# Nanobody edits against an Ig-like domain-containing protein

Target, an Ig-like domain-containing protein from Laurasiatheria: AGIRLTRPSLPALCLSRALHAQHGVLPRPSIWAEPGPVIPWGQPVNIVCQGPAESATFRLEKKGTSSYKDEENPGQETQARFTIAKVDEDTAGLYHCRYHTYASWSEPSEDLKLEVTGEDR

Starting nanobody, numbered sequentially rather than by an antibody scheme: QVQLVESGGGLVQAGGSLTLSCVASGRTDDIYITGWFRQAPGKEREFVAAILWSAGRTNYADSVKGRFTISRDDAKNTVYLQMNSLKPEETAVYYCAAIARSPSHGSGGEYDYWGQGTQVTVSS

This is the structural model for those sequences.
């Protein structure tokens, strides 16, 4: 049924709409910023990723880079909080998150755009 | 790097039991998750079960819940898959795989290390 769609680990083999189509359509995680997505220079922000309690790991990714941060979920938490203690010019950009099901990664969340305001110090 | 070697496959009657072993060597302190996958002839490889090394949490494909148990022996760097009440459709090559904390290529969180597989044949 729900067949896994191509990503670089290519080819695959068969699919779209289906695999099975199945399997595999995990719900996308939710993502947001606390206190919000526009943050003054030097202030903290939490980026929150929400997914199923059965998630093994939550991953935060920044678009345009190869870097990521993982938060292991040894309990049954539905949220991971990724703290940036003092935002700076490198903090701005587009972020998304994923969770790992022990079998594979979920599709990414919607993009979260972080903006940093104010002057550098 | 991590090397994985499976053993314990063989021929078993439907309804029977079999235990597979996966011995890890090399940089075993870097292992995050170890899982079992299987591939029947003409089908895509599918997830069976996995265990988180640090906390021992496990996860199972729906088709095997209640019949298969994954476990780990730290002293031997070995992960086991106990398979009970086996069905003919579970005939497949079973692969041990691991996710390392330090990625060897690309990003972490991928099953980058795989054994050569062990054949399980369940007769009617």
């Amino acid at each position: 049924a729900g067949i896994r769609l191509t990503r670089p680990s290519l080819p695959a083999l068969c699919l779209s709409r289906a695999l099975h189509a199945q399997h595999g359509v995990l719900p996308r995680p939710s993502i947001w910023a606390e206190p919000g997505p526009v943050i003054p220079w030097g202030q903290p922000v939490n980026i929150v990723c929400q997914g199923p309690a059965e998630s093994a790991t939550f991953r935060l990714e920044k678009k345009g880079t190869s870097s990521y941060k993982d938060e292991e979920n040894p309990g049954q938490e539905t949220q991971a909080r990724f703290t940036i203690a003092k935002v700076d010019e490198d903090t701005a950009g587009l972020y998304h998150c994923r969770y790992h099901t022990y079998a594979s990664w979920s599709e990414p969340s919607e993009d979260l755009k972080l903006e940093v305001t104010g002057e550098d110090r | 790097q991590v090397q994985l070697v499976e053993s314990g496959g063989g021929l078993v009657q439907a309804g029977g039991s079999l235990t597979l072993s996966c011995v890890a060597s090399g940089r075993t302190d870097d292992i995050y998750i170890t899982g079992w996958f299987r591939q029947a002839p003409g089908k895509e490889r599918e997830f069976v079960a996995a265990i988180l090394w640090s906390a021992g949490r496990t996860n199972y494909a729906d088709s095997v819940k209640g019949r298969f148990t994954i476990s780990r022996d730290d002293a031997k760097n070995t992960v086991y898959l106990q398979m009970n009440s086996l069905k003919p459709e579970e005939t497949a090559v079973y692969y041990c795989a691991a996710i390392a904390r330090s990625p060897s290529h690309g990003s972490g969180g991928e099953y980058d290390y795989w054994g050569q597989g062990t054949q399980v044949t369940v007769s009617s």

All structures and outcomes here come from prediction, not measurement.

## Trp33 and Thr57

With tryptophan in place of Ile33 and threonine in place of Arg57, the nanobody is predicted to be a severely compromised binder. Originally, Ile33 in CDR1 touches the target's Tyr102, while Arg57 in CDR2 hydrogen-bonds to the target's backbone at Ser55, Asn73 and Gly75. The mutant has no reliable placement, perhaps because tryptophan crowds the interface or threonine cannot reach that backbone.

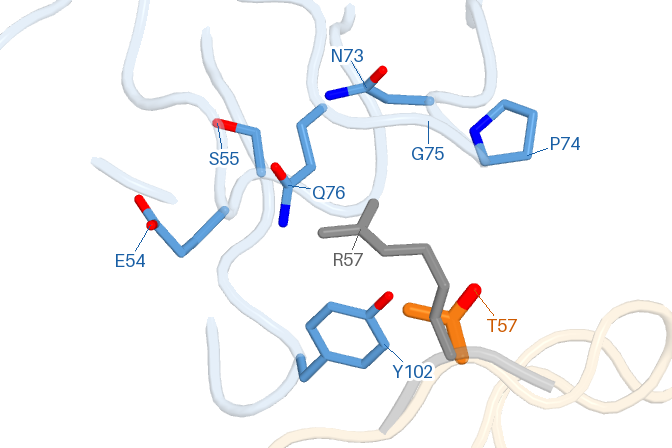
Threonine in place of Arg57, overlaid on the earlier pose near target Ser55, Asn73 and Gly75, with the old side chain gray, the new orange and the target blue. Dashes in these pictures mark polar contacts in a single prediction; the text follows the consensus of the predictions, so the two can differ.

## Arg109 and Lys111

With arginine in place of Gly109 and lysine in place of Tyr111, predicted affinity is far lower than the starting design's. In CDR3, Gly109's backbone hydrogen-bonds to the target's His100 and Trp105, and Tyr111 rests against the target's Tyr102 and bonds to its backbone. The mutant's position is uncertain; long, charged side chains may suit this aromatic patch poorly.

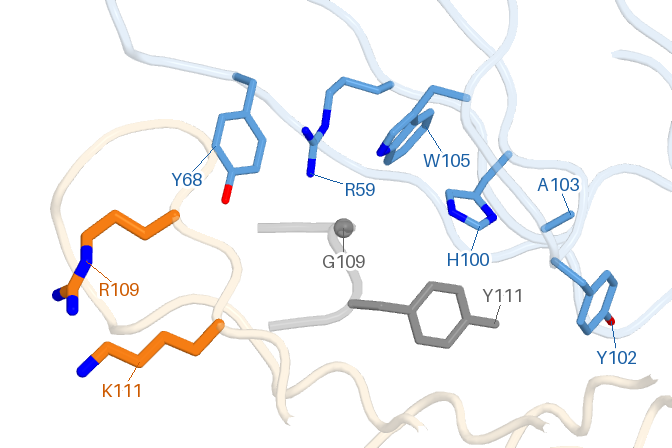
Arginine and lysine in place of Gly109 and Tyr111, overlaid on the earlier pose near target His100, Tyr102 and Trp105.

## Asp109 and Phe111

The sequence with aspartate in place of Gly109 and phenylalanine in place of Tyr111 is modelled to bind much more loosely, with no dependable pose. Phenylalanine keeps the ring but lacks the hydroxyl needed to bond to the backbone of target Tyr102. Aspartate adds bulk and charge near target Trp105, so either edit could be responsible.

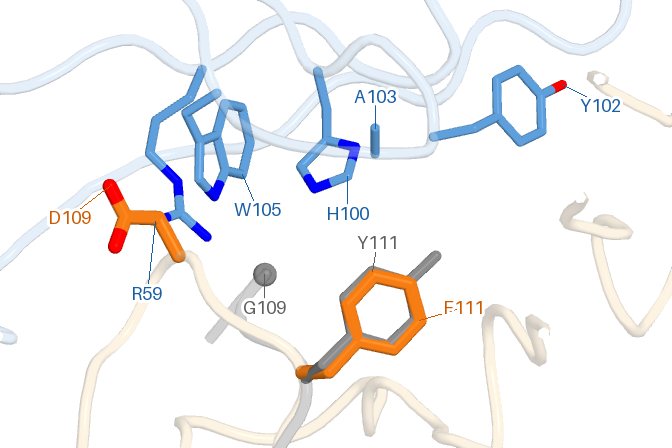
Aspartate and phenylalanine in place of Gly109 and Tyr111, overlaid on the earlier pose near target His100, Tyr102 and Trp105.

## Pro54

Proline in place of Ser54 is expected to weaken binding. Neither residue makes a lasting target contact from this CDR2 position. Elsewhere, Gly108 loses its hydrogen bond to target Tyr68, but new contacts also form, including Ile99 against target His100. These changes do not clearly explain the decline.

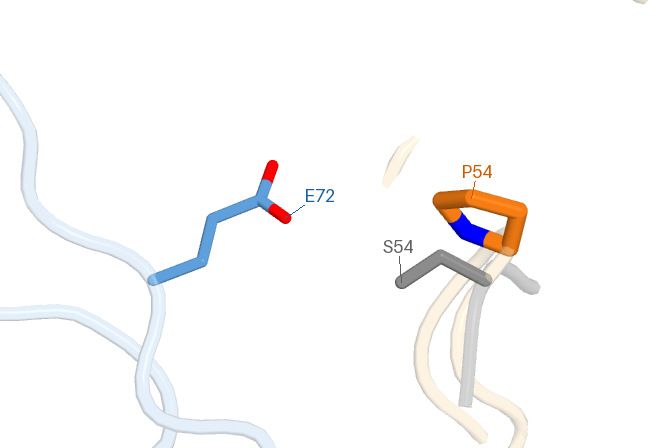
Proline in place of Ser54, near target Glu72.

## Leu32 and Pro109

With leucine in place of Tyr32 and proline in place of Gly109, the mutant is predicted to be an improved binder and becomes the best design so far. Tyr32 in CDR1 hydrogen-bonds to target Ala56 and Thr57, whereas leucine lies against target Asp70 and Glu72. Proline gives up glycine's hydrogen bonds and touches target Ser104.

The pose shifts: Ile33 and Ile99 meet target His100, Ser54 bonds to target Glu72, and Gly108 loses its bonds to target Arg59 and Tyr68. Better nonpolar packing may outweigh the lost bonds, though this mutant cannot separate the two edits.

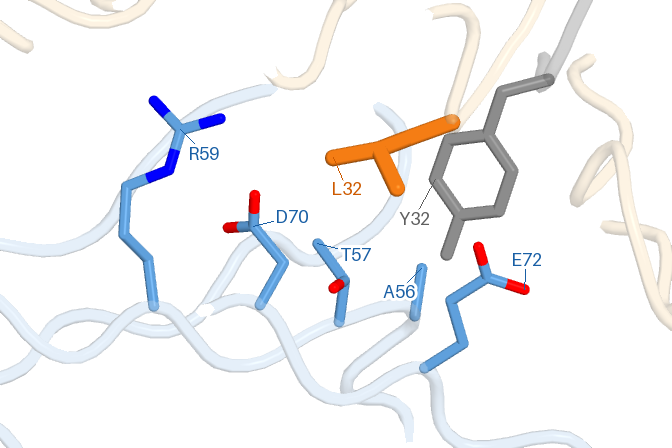
Leucine in place of Tyr32, near target Thr57, Asp70 and Glu72.

## Tyr32

With tyrosine in place of Leu32, computed affinity falls far below that of the best design so far, and no trustworthy pose emerges. This mutant amounts to the starting design plus Pro109, so proline alone does not deliver the earlier gain. The shifted arrangement may need the smaller leucine beside target Asp70 and Glu72.

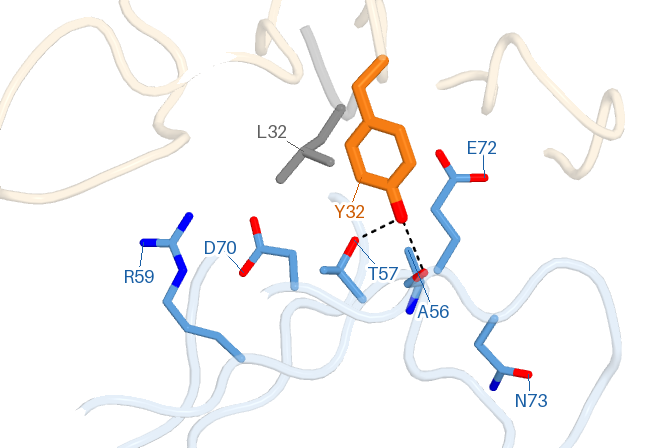
Tyrosine in place of Leu32, near target Thr57, Asp70 and Glu72.

## Lys32 and Tyr104

The sequence with lysine in place of Leu32 and tyrosine in place of Ser104 is predicted to bind far more loosely. Lysine might seem a natural partner for target Asp70 and Glu72, yet the mutant cannot be placed reliably. Ser104 in CDR3 only grazes target Arg59 and Tyr68, and a bulky ring there could also be the cause.

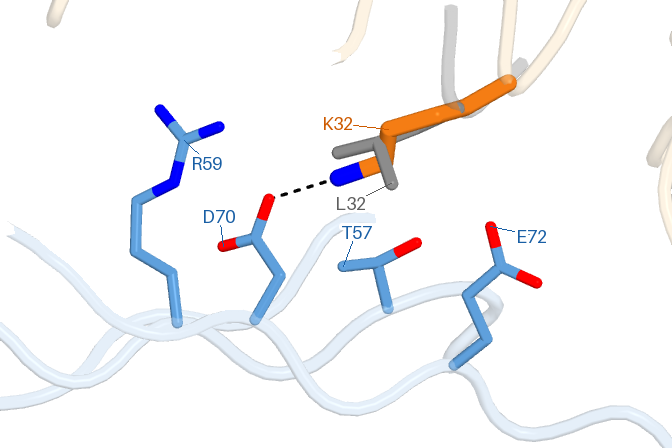
Lysine in place of Leu32, near target Arg59, Asp70 and Glu72.

## Arg32

Arginine in place of Leu32 is expected to weaken binding sharply, leaving the pose unresolved. Here the positive charge is the only edit. Although leucine's partners, target Asp70 and Glu72, are acidic, a compact nonpolar fit apparently matters more than opposite charge.

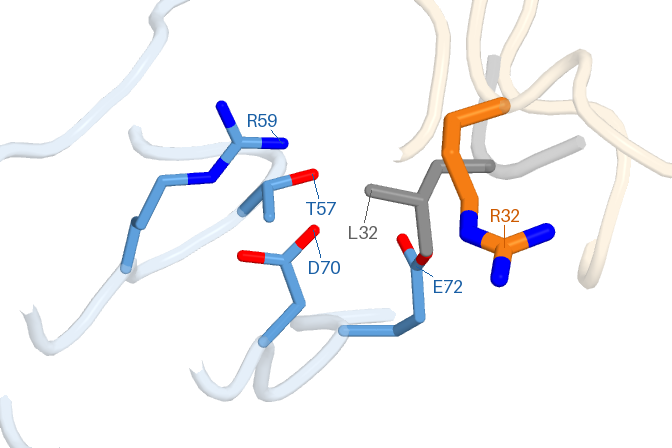
Arginine in place of Leu32, near target Arg59, Asp70 and Glu72.

## Arg99 and Met109

With arginine in place of Ile99 and methionine in place of Pro109, the mutant is modelled as a badly compromised binder with an uncertain pose. Ile99 in CDR3 sits against target His100 and Trp105, and Pro109 against target Ser104. Arginine may put charge into a snug contact, or methionine may loosen a loop that proline stiffens.

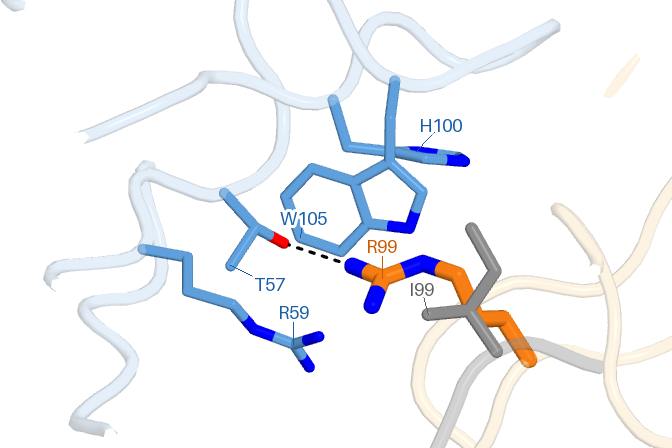
Arginine in place of Ile99, near target Arg59, His100 and Trp105.

## Gly54 and Leu111

With glycine in place of Ser54 and leucine in place of Tyr111, predicted affinity is much lower, and no convincing complex forms. Glycine lacks the hydroxyl that bonds to target Glu72. Leucine lacks both the ring that meets target His100 and Tyr102 and the hydroxyl that reaches the latter's backbone. Each replacement of Tyr111 accompanies a steep drop, though always alongside another edit.

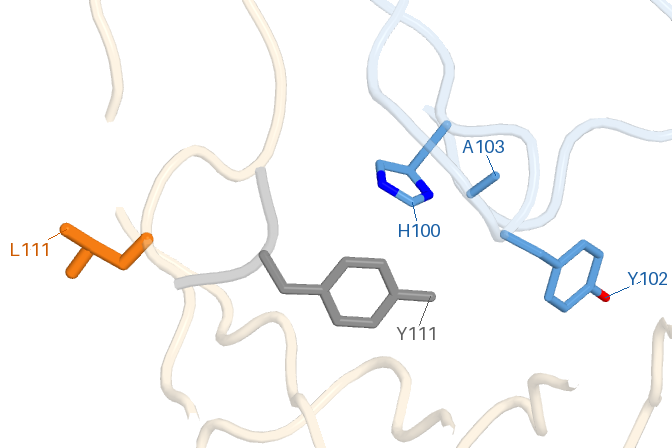
Leucine in place of Tyr111, overlaid on the earlier pose near target His100, Tyr102 and Ala103.

## Glu55

The sequence with glutamate in place of Ala55 is computed to bind more loosely. Both residues touch target Pro74 from CDR2, and Ser107 even gains a hydrogen bond to target Glu61. The contacts do not explain the loss, though an unpaired charge beside a nonpolar proline may be costly.

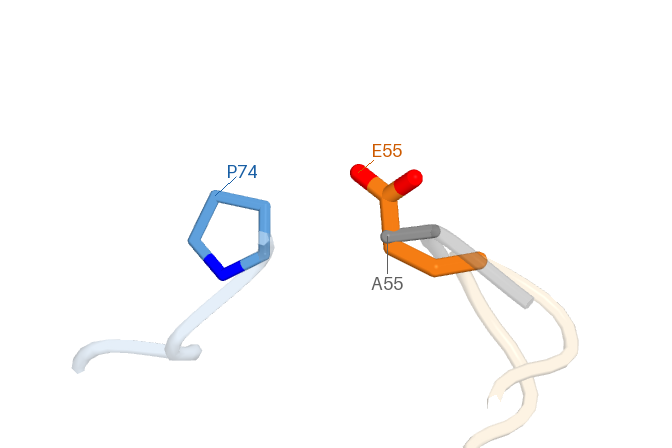
Glutamate in place of Ala55, near target Pro74.

## Val58 and Tyr59

Valine in place of Thr58, together with tyrosine in place of Asn59, is expected to weaken binding greatly. Thr58 has no consistent target contact, while Asn59, also in CDR2, lies against target Tyr102. The mutant lacks a credible pose. A second ring may crowd that tyrosine, although valine's effect cannot be excluded.

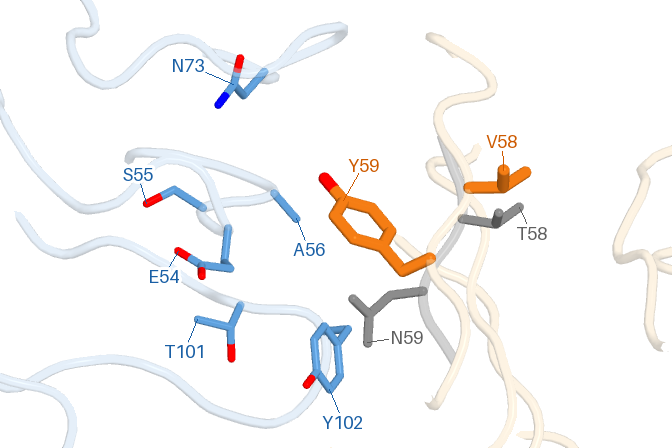
Valine and tyrosine in place of Thr58 and Asn59, near target Ser55, Thr101 and Tyr102.

## Asn57

With asparagine in place of Arg57, the mutant is predicted to be an improved binder, and it joins Leu32 and Pro109 in the best design so far. Arginine touches target Pro74 and Tyr102 and bonds to the target's backbone at Ala53, Ser55, Asn73 and Gly75. Asparagine keeps only the Pro74 contact and bonds to that residue's backbone.

Ser54 loses its bond to target Glu72, but Leu52 gains contact with target Ala56 and Tyr102, and Leu32 with target Thr57. The shorter amide may let both leucines settle closer.

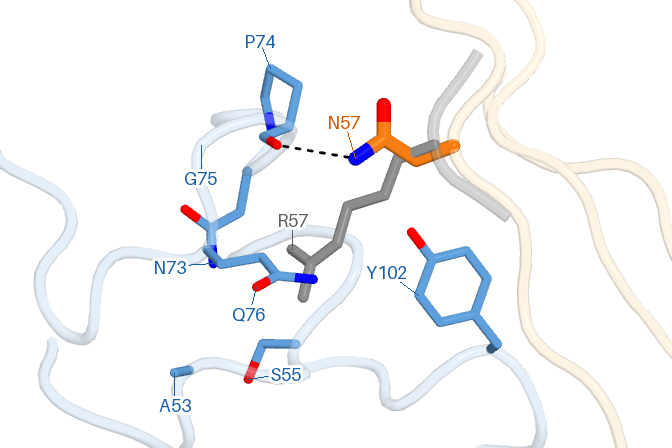
Asparagine in place of Arg57, near target Asn73, Pro74 and Gly75.

## Leu33 and Glu54

With leucine in place of Ile33 and glutamate in place of Ser54, predicted affinity is higher, and both edits carry forward. Isoleucine touches target His100, while leucine also reaches target Ala56 and Tyr102. Glutamate, like serine before it, only brushes target Glu72.

In CDR3, the backbones of Pro109 and Glu110 gain hydrogen bonds to target Trp105 and His100 respectively, and Tyr111 meets target Ala103. Leucine's different branching plausibly fills the space better, but neither edit is tested alone.

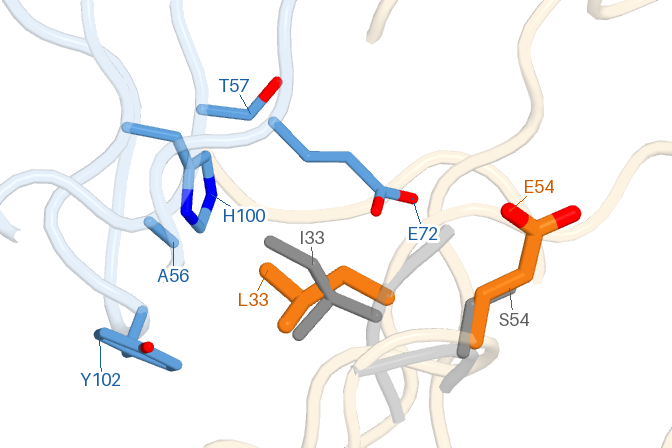
Leucine and glutamate in place of Ile33 and Ser54, near target Ala56, Glu72, His100 and Tyr102.

## Val52

The sequence with valine in place of Leu52 is modelled to bind more loosely than the best design so far. Valine keeps this CDR2 position's contacts with target Glu72 and Tyr102 but no longer reaches target Ala56, and the binder's Ala55 loses touch with target Pro74. Leucine's extra length seems necessary to fill the gap.

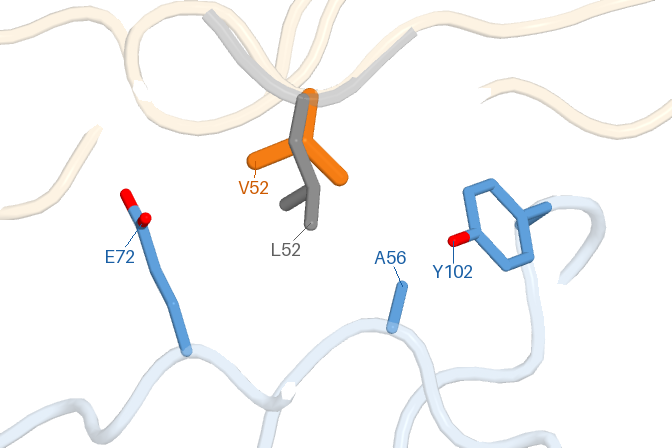
Valine in place of Leu52, near target Ala56, Glu72 and Tyr102.

## The overall best design

The best design combines Leu32, Leu33, Glu54, Asn57 and Pro109. It is predicted to bind far better than the start, with a confidently modelled interface.

Final sequence: QVQLVESGGGLVQAGGSLTLSCVASGRTDDILLTGWFRQAPGKEREFVAAILWEAGNTNYADSVKGRFTISRDDAKNTVYLQMNSLKPEETAVYYCAAIARSPSHGSGPEYDYWGQGTQVTVSS

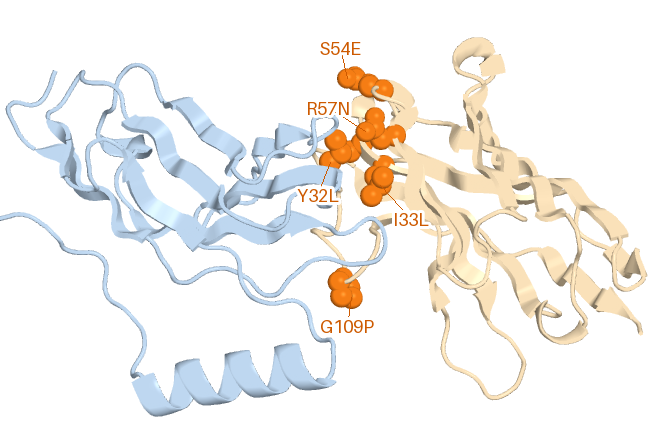
The whole final complex, with the target pale blue, the binder pale orange and side chains that differ from the start as orange spheres.

## What this target wants

The predictions favor close packing around the target's His100, Tyr102 and Trp105. The binder supplies this with mid-sized aliphatic side chains (Leu33, Leu52 and Ile99) and with Tyr111, whose hydroxyl also bonds to the target's backbone. Framework Phe37 and Phe47 cover target Ala103, while Ala50 and Asn59 flank target Tyr102.

Beside target Asp70 and Glu72, the models prefer binder Leu32 when paired with Pro109, and the binder's Arg101 supplies the salt bridge to Glu72. At target Pro74, they favor a small Ala55 and a short, polar Asn57 on the binder.

In the binder, the predictions argue against arginine at 32, tyrosine at 32 alongside Pro109, a shorter side chain at 52, proline at 54 and glutamate at 55. Paired edits suggest, less firmly, keeping Tyr111 and avoiding large rings at 33, 59 and 104 and charge at 99 and 109.